# Design review: a minibinder against an archaeal NUDIX hydrolase

The target was a NUDIX hydrolase from unclassified Theionarchaea, possibly a single domain of the protein. Its site combined the C-terminal helix with neighbouring strands and a short loop.

Target sequence: MKSYRNGYMEAAVFLFYRNGSILIEHRPGPEGKETFIPNGTVEDKDKGTEEDYRIAAMKREALEEMNAKITKFEYLTEYKVEEPKIWFYCYMVTGWEGEIPLYTIEEGKRFADLEWINLKEYKTYFHFQSALHMCEKLIDYLKERERRFILLL

Starting binder, 93 residues: QKRRHVSVEELLDYLDILDMNDEDTVERMFQLIKKVLKKRAKESGLSEKIVKKIMKAMKEKVKKNKGDVQSTLRSLLEALKRMSLEDLLAELQ

Predicted complex (target, then binder):
């Protein structure tokens, strides 16, 4: 059963990051192919353990869809979409085990094609405000961490 | 700027979030690695000659692996956590 919170369907976004690049998906949409960040819906089975259910959902979905066992991550941001009502919880993923495939499979069929892109080019790929927000929050976070890194010298 | 000692663990954390395709970032990482090596050499009673040799060998290894600087640096930093400077130099040669 899909999890809902205040009328919003809940979803975890796993923003894989490495070396200035992020993983994006090209998936079918109502008006043709669309670009987004790998994600999956929160389900009732993700609840009832000691772990935060949103993190449990992220880990389950990343393993199921991406063959990625997440080992290092941080909460980055969230975003509420109003139409349809979706509450995204976005995690920056910097450590995982397994080899991420070239495409995902849903209902036994190839669904999304996966591509690594340079984070700086995010605006040429993304058009949804949710994805733009998540990339901008990642950029802000990385700039602050780089500032701290430079100060170590 | 406040002076502090950087740990290998901190450098590994930064390695996961920095863009190692940026030459300036790689150079700054090497500058910090050199500071770590100097501190360890002093603590071990070793001259700075071993630091220079290790830095040269590390830079050569990174140059040979131009397509995977991040993984090469991660491997080197992980080795630094578990090895003496003398053993690290021997491993790099």
């Amino acid at each position: 059963m899909k999890s809902y919170r205040n009328g919003y369907m809940e979803a975890a976004v796993f923003l894989f990051y490495r070396n200035g690049s992020i993983l994006i998906e090209h998936r079918p949409g109502p008006e043709g192919k669309e670009t987004f960040i790998p994600n999956g819906t929160v389900e009732d089975k993700d609840k009832g353990t000691e772990e935060d259910y949103r993190i449990a959902a992220m880990k389950r979905e990343a393993l199921e869809e991406m063959n990625a066992k997440i080992t290092k991550f941080e909460y980055l941001t969230e975003y509420k979409v109003e139409e349809p009502k979706i509450w995204f919880y976005c995690y920056m993923v910097t450590g995982w085990e397994g080899e991420i495939p070239l495409y995902t499979i849903e209902e036994g069929k190839r669904f999304a094609d996966l591509e690594w892109i340079n984070l700086k080019e995010y605006k040429t790929y993304f058009h949804f405000q949710s994805a733009l927000h998540m990339c901008e929050k990642l950029i802000d976070y990385l700039k602050e961490r780089e500032r701290r890194f430079i100060l170590l010298l | 700027q406040k002076r502090r000692h950087v740990s290998v663990e901190e450098l590994l954390d930064y390695l996961d979030i920095l863009d190692m395709n940026d030459e300036d970032t790689v150079e700054r990482m090497f500058q910090l690695i050199k500071k770590v090596l100097k501190k360890r050499a002093k603590e071990s009673g070793l001259s700075e000659k071993i630091v220079k040799k290790i830095m040269k060998a590390m830079k050569e290894k990174v140059k040979k692996n131009k397509g995977d600087v991040q993984s090469t640096l991660r491997s080197l930093l992980e080795a630094l956590k578990r090895m003496s400077l003398e053993d690290l130099l021997a491993e790099l040669q």

The target's helix presented hydrophobic L142, F149, I150 and L152 beside charged R145 and E146, with L153 ending the chain. Its strands contributed Y17, R18, K72, M92 and T94, and its loop N19 and G20. The binder approached mainly through helices 1 and 2 and the loop connecting them.

All structures and binding outcomes here were predicted computationally, and none was measured in an assay. Each candidate was built on and compared with the reference, meaning the best design up to that point.

## 1. Y14F+L18V+M20N+Q31E

Y14F+L18V+M20N+Q31E was predicted to be strongly deleterious. In the binder's connecting loop, L18 had rested against target E146 and F149, whereas valine only grazed the region around target N19. Binder F14 kept target F149 and gained E146 but lost R145, R148 and L152. Binder N20 still hydrogen-bonded to target N19, while E31 let go of target L153. No single edit could be blamed.

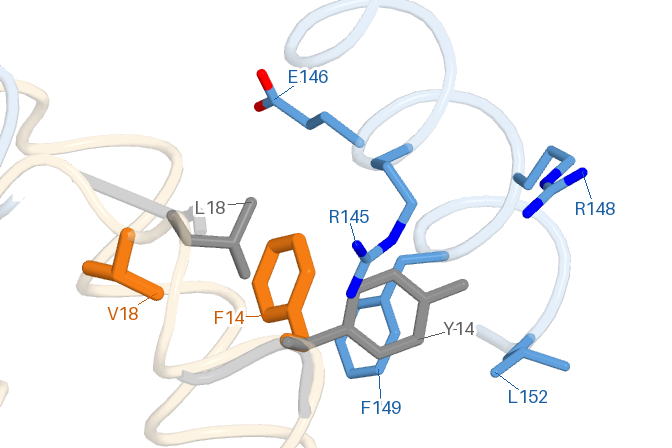
Binder edits Y14F and L18V, with old side chains in gray, new ones in orange, and target R145, E146, R148, F149 and L152 in blue. Each close-up shows one of several predicted models, with close polar atoms joined by dashes; only those that persist from model to model count as bonds in the text.

## 2. Y14L+R28Y+L32F+K35Y

Y14L+R28Y+L32F+K35Y was expected to reduce affinity greatly. Binder position 14 retained only target F149, and position 28 only target L153. In binder helix 2, F32 preserved leucine's partners, but Y35 lost lysine's hydrogen bond to the target L153 backbone. Thinner coverage of the target's C-terminal end may have been the cost.

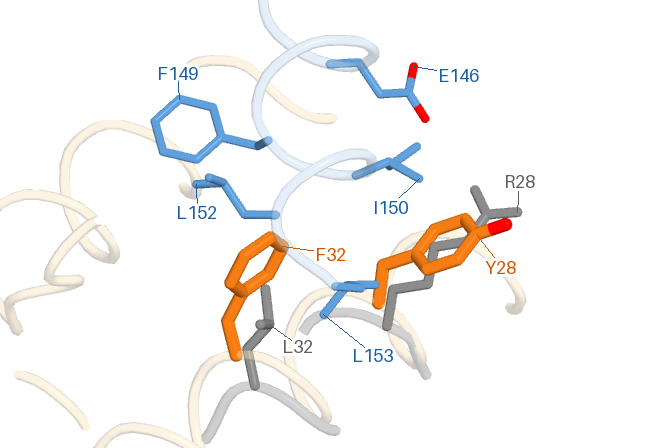
Binder edits L32F and R28Y beside target F149, I150, L152 and L153.

## 3. K2S+I17L

K2S+I17L was predicted to be beneficial and became the reference. At the end of binder helix 1, L17 kept isoleucine's backbone hydrogen bond to target Y17 and its packing against M92 and R145, and also reached L142. Leucine branches farther from the backbone, which may have suited this partly hydrophobic patch. Binder position 2 had no stable contact before or after, although its effect was not isolated.

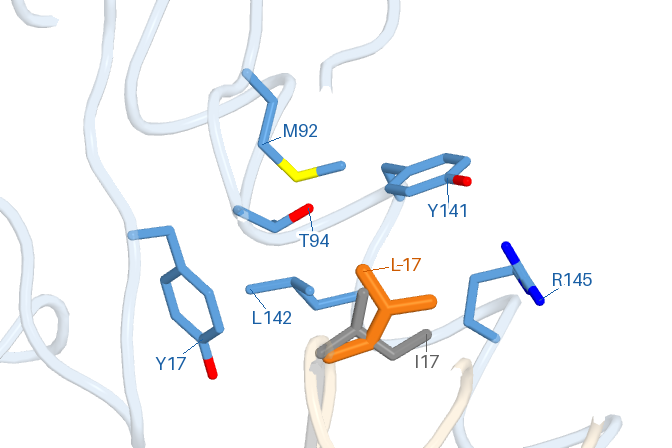
Binder edit I17L among target Y17, M92, L142 and R145.

## 4. Y14K+D19Y+M29K+L32P

For Y14K+D19Y+M29K+L32P, the prediction was strongly deleterious. Binder Y14, M29 and L32 had all touched target F149, and D19 had lain against the target's loop. The candidate could not be placed reliably, leaving its contacts unknown. Proline could have disrupted helix 2, and the lysines may have matched a hydrophobic surface poorly.

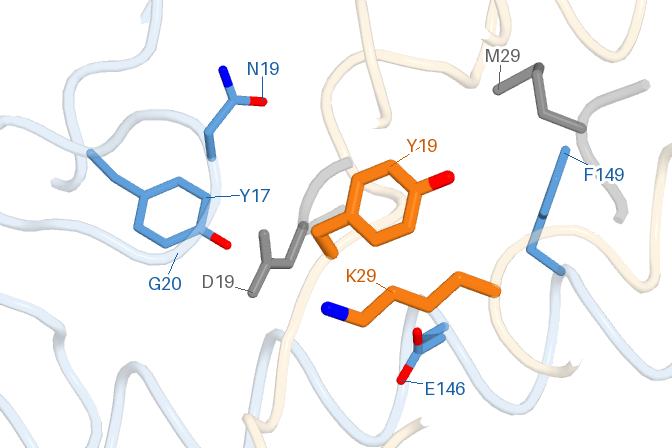
Binder edits D19Y and M29K with target N19, G20, E146 and F149.

## 5. L18I+M29F

L18I+M29F was expected to reduce affinity. Like valine earlier, binder I18 left target E146 and F149, suggesting that branching next to the backbone fitted this loop position badly. Binder F29 maintained contact with target F149. Elsewhere the changes were mixed: binder L17 gained target Y141, for example, while binder Y14 lost L152 and Q31 lost L153.

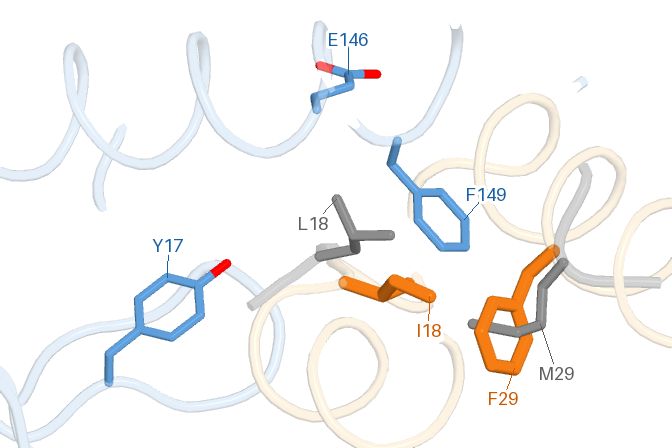
Binder edits L18I and M29F near target Y17, E146 and F149.

## 6. D16E+L17Q

D16E+L17Q was predicted to be highly deleterious. Despite keeping its charge, binder E16 lost the salt bridge to target K72. Binder Q17 hydrogen-bonded to target R145 but gave up M92, L142 and the backbone bond to Y17. The new polar contact apparently did not compensate for loosening both neighbours from the target's strands.

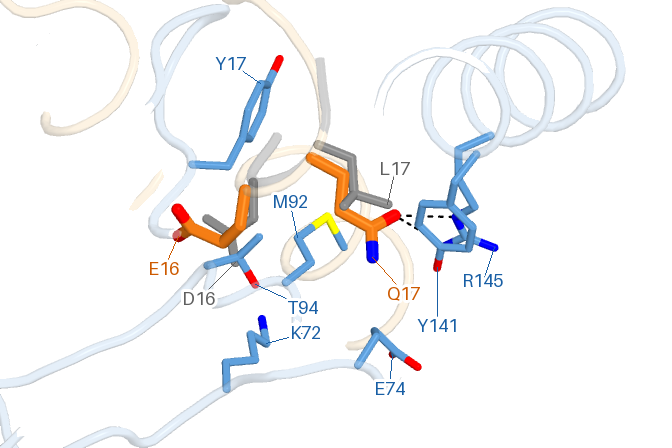
Binder edits L17Q and D16E with target Y17, K72, M92 and R145.

## 7. D13E+Y14R+L32M+K35R

A large reduction in affinity was expected from D13E+Y14R+L32M+K35R. In the reference, binder D13 paired with target K72, Y14 and L32 covered the target's helix, and K35 bonded to its terminal backbone. No dependable binding arrangement emerged for comparison. Repulsion between binder R14 and target R145 and R148 was one possible cause.

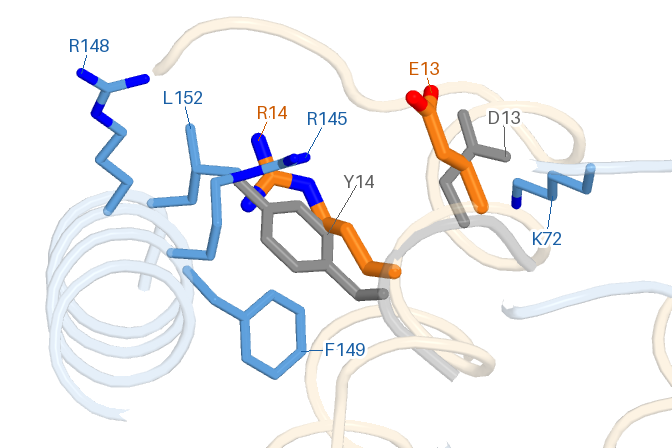
Binder edits Y14R and D13E with target K72, R145, R148 and F149.

## 8. M20H+T25F

M20H+T25F was expected to reduce affinity sharply. In binder helix 2, F25 settled against target F149, which threonine had only brushed. Binder H20 still bonded to target N19, but the former backbone bond disappeared, and binder D19 and Q70 lost their packing against the target's loop. Those losses may have outweighed the aromatic contact.

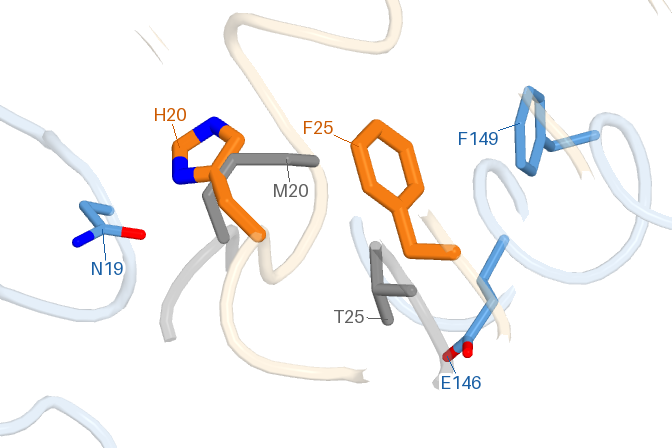
Binder edits M20H and T25F beside target N19, E146 and F149.

## 9. L18V+R28K

L18V+R28K was predicted to be deleterious. Binder K28 formed a salt bridge with target E146 and kept L153, but surrendered arginine's packing against F149 and I150. Binder V18 again left target E146 and F149, and binder Y14 lost L152. An added charge pair seemed insufficient to offset the missing packing.

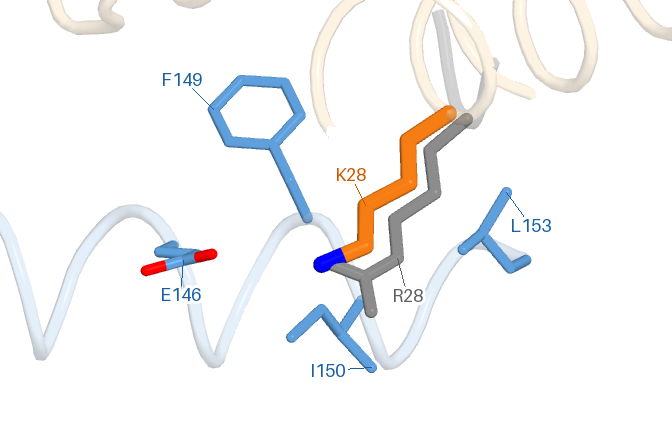
Binder edit R28K near target E146, F149, I150 and L153.

## 10. Y14F+L17T

Y14F+L17T was predicted to be neutral and was not carried forward. Binder F14 kept all of tyrosine's partners, suggesting that the hydroxyl was dispensable. Binder T17 retained target R145 but lost Y17, M92 and L142. A new salt bridge from binder D13 to target R145 may have compensated, though the contacts did not fully explain this tolerance.

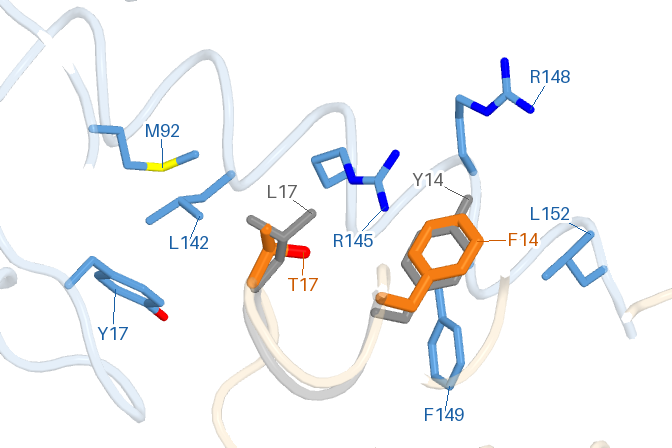
Binder edits L17T and Y14F with target M92, L142, R145 and F149.

## 11. D19G+M29P

D19G+M29P was expected to reduce affinity severely. Binder D19 had touched target N19 and G20, and binder M29 had touched F149, but the edited complex was too uncertain to interpret. Glycine may have loosened the connecting loop, while proline, which lacks a backbone amide hydrogen, may have broken helix 2.

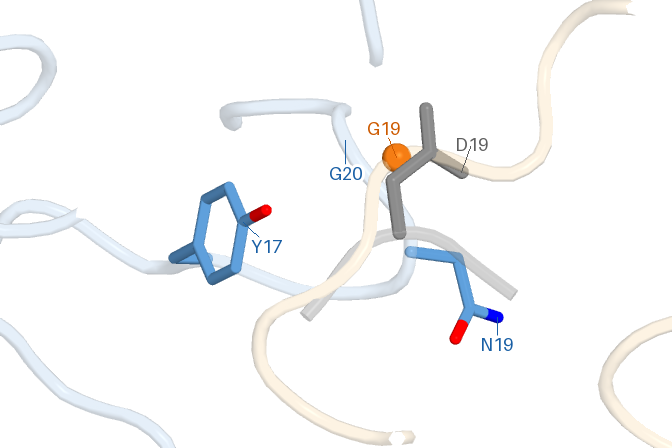
Binder edit D19G with target Y17, N19 and G20.

## 12. L12V+Y14F+M20S+R28E

The predicted effect of L12V+Y14F+M20S+R28E was deleterious. Binder E28 kept target I150 and L153 but brought a negative charge close to E146, a plausible source of repulsion. Binder F14 held only target F149, which binder positions 18, 28 and 29 all lost. Binder S20 preserved the backbone bond to target N19 and added further hydrogen bonding, while position 12 was peripheral throughout.

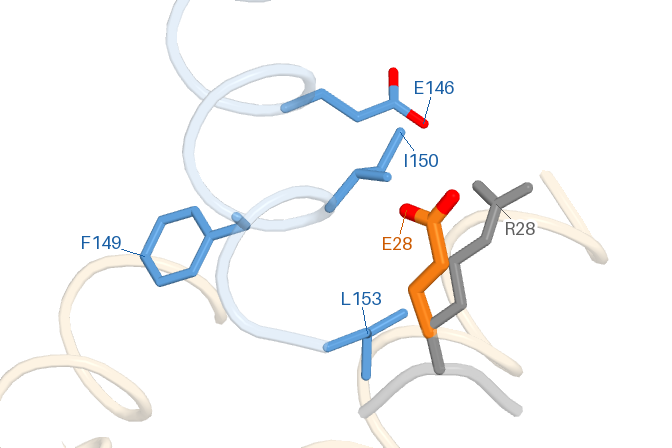
Binder edit R28E beside target E146, F149, I150 and L153.

## 13. D19T+Q70E

Reduced affinity was expected for D19T+Q70E. Binder T19 kept target N19 but lost G20, and E70, in binder helix 4, no longer reached N19. The backbone bond from binder M20 to target N19 also vanished. As in candidate 8, a weaker hold on the target's loop was a likely explanation.

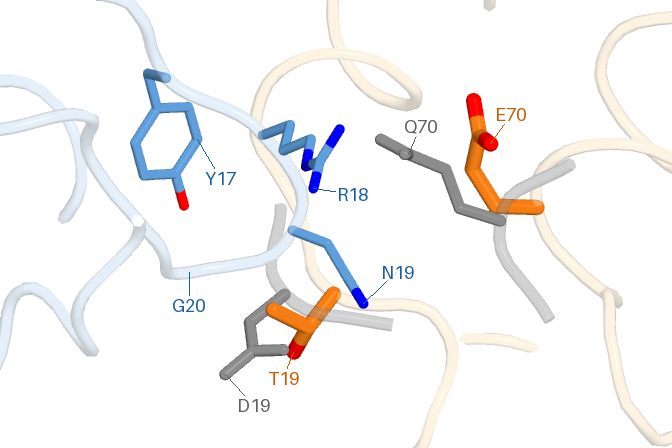
Binder edits D19T and Q70E near target Y17, R18, N19 and G20.

## 14. V6A+L18N

V6A+L18N was predicted to be strongly deleterious. Binder V6 had only skimmed target L152, whereas L18 had packed against target E146 and F149. The candidate had no trustworthy placement. Exchanging that leucine for a polar side chain seemed the likelier cause, but the edits were not separated.

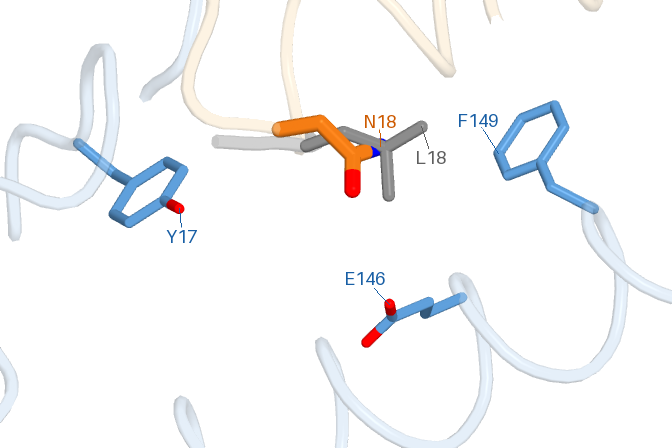
Binder edit L18N with target Y17, E146 and F149.

## 15. R28L+Q70Y

R28L+Q70Y was expected to enhance affinity, and both edits entered the reference. Binder L28 offered a nonpolar side chain to target F149 and L153, where arginine had carried a charge. Binder Y70 kept target N19 and extended to R18. The backbone bond to target Y17 shifted from binder L17 to L18. Either the hydrophobic match or the wider loop coverage could have helped.

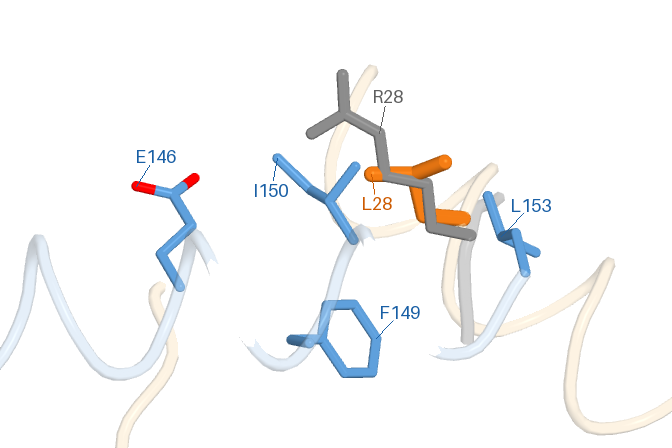
Binder edit R28L beside target E146, F149, I150 and L153.

## 16. D13E+Y14A+T25Q+K59R

D13E+Y14A+T25Q+K59R was predicted to be beneficial and replaced the reference. The longer acid at binder position 13 moved its salt bridge from target K72 to R145. Binder Q25 hydrogen-bonded to and packed against target E146, and binder D22 no longer sat close to that like charge. Binder A14 kept only target F149, which L17 now also reached while L18 and M29 lost it. Binder R59 made no stable contact. Better pairing with the target's charges may have outweighed the loss of the tyrosine ring.

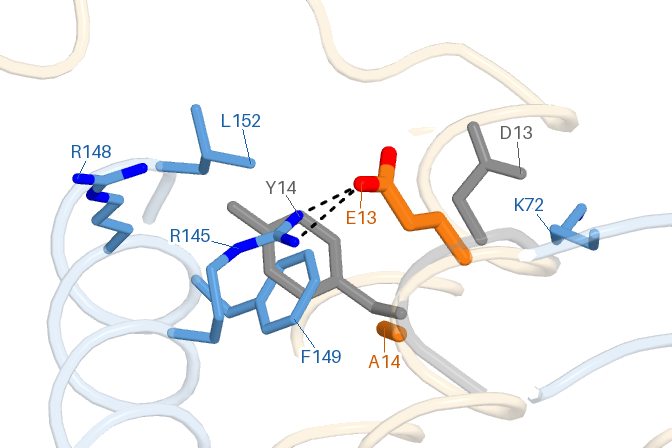
Binder edits Y14A and D13E with target K72, R145, R148 and F149.

## 17. E10Q+E13S+L18V+K35L

E10Q+E13S+L18V+K35L was expected to reduce affinity greatly. Binder S13 exchanged the salt bridge with target R145 for hydrogen bonds to K72. Binder V18 lost target Y17 and E146, and binder Q25 lost its bond to E146. Binder L35 touched target L153 but could not reproduce lysine's hydrogen bonds, while position 10 had been marginal already. The combined loss of polar anchors probably contributed.

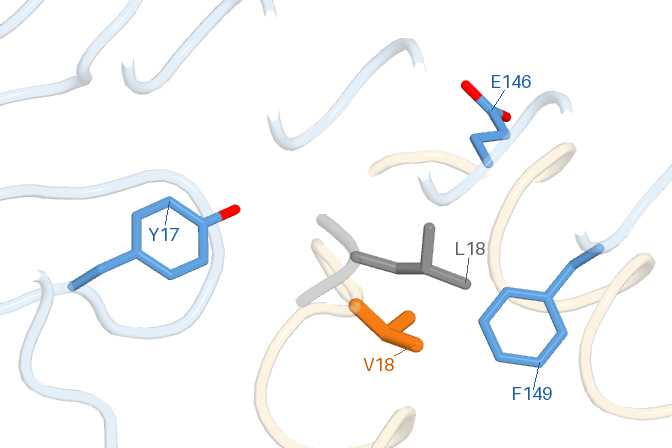
Binder edit L18V near target Y17, E146 and F149.

## The resulting design

Candidate 16 was the best overall, with predicted binding far better than at the start. It carried K2S+D13E+Y14A+I17L+T25Q+R28L+K59R+Q70Y, and its interface was modelled with confidence.

Final binder: QSRRHVSVEELLEALDLLDMNDEDQVELMFQLIKKVLKKRAKESGLSEKIVKKIMKAMREKVKKNKGDVYSTLRSLLEALKRMSLEDLLAELQ

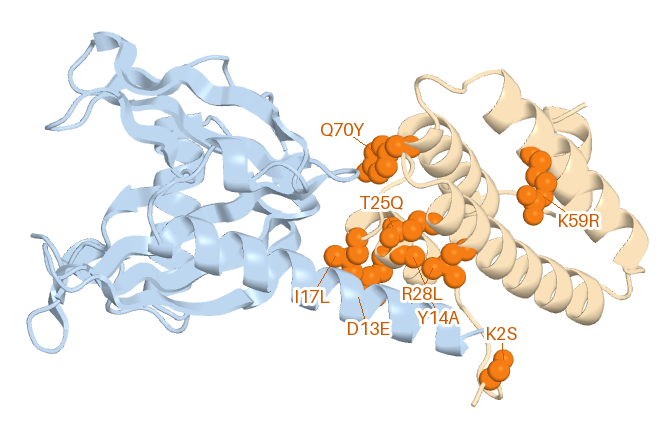
The whole final complex, with the target in pale blue, the binder in pale orange and side chains that differ from the start as orange spheres.

## What the target wanted from a binder

Because edits always came in groups, preferences at single positions remained inferences. The predictions favored a nonpolar centre, with binder L17 against target M92, L142 and F149, and binder L28 and L32 over the target's C-terminal end. Threonine at binder position 17 was tolerated in one pairing. Leucine looked particularly important at binder position 18, since every candidate with valine, isoleucine or asparagine there fared worse. Binder position 14 did not require an aromatic ring.

Around that centre, the predictions favored matched polar partners: acids at binder positions 13 and 16 for target R145 and K72, glutamine at 25 for target E146, and lysine at 35 for the target's terminal backbone. They also favored holding the target's loop through binder D19, the backbone bond of M20 and an aromatic Y70.

The features to avoid, judged from the disfavored candidates, were proline in binder helix 2, positive charge at binder position 14, negative charge at 28, and new contacts gained at the expense of the hold on target N19.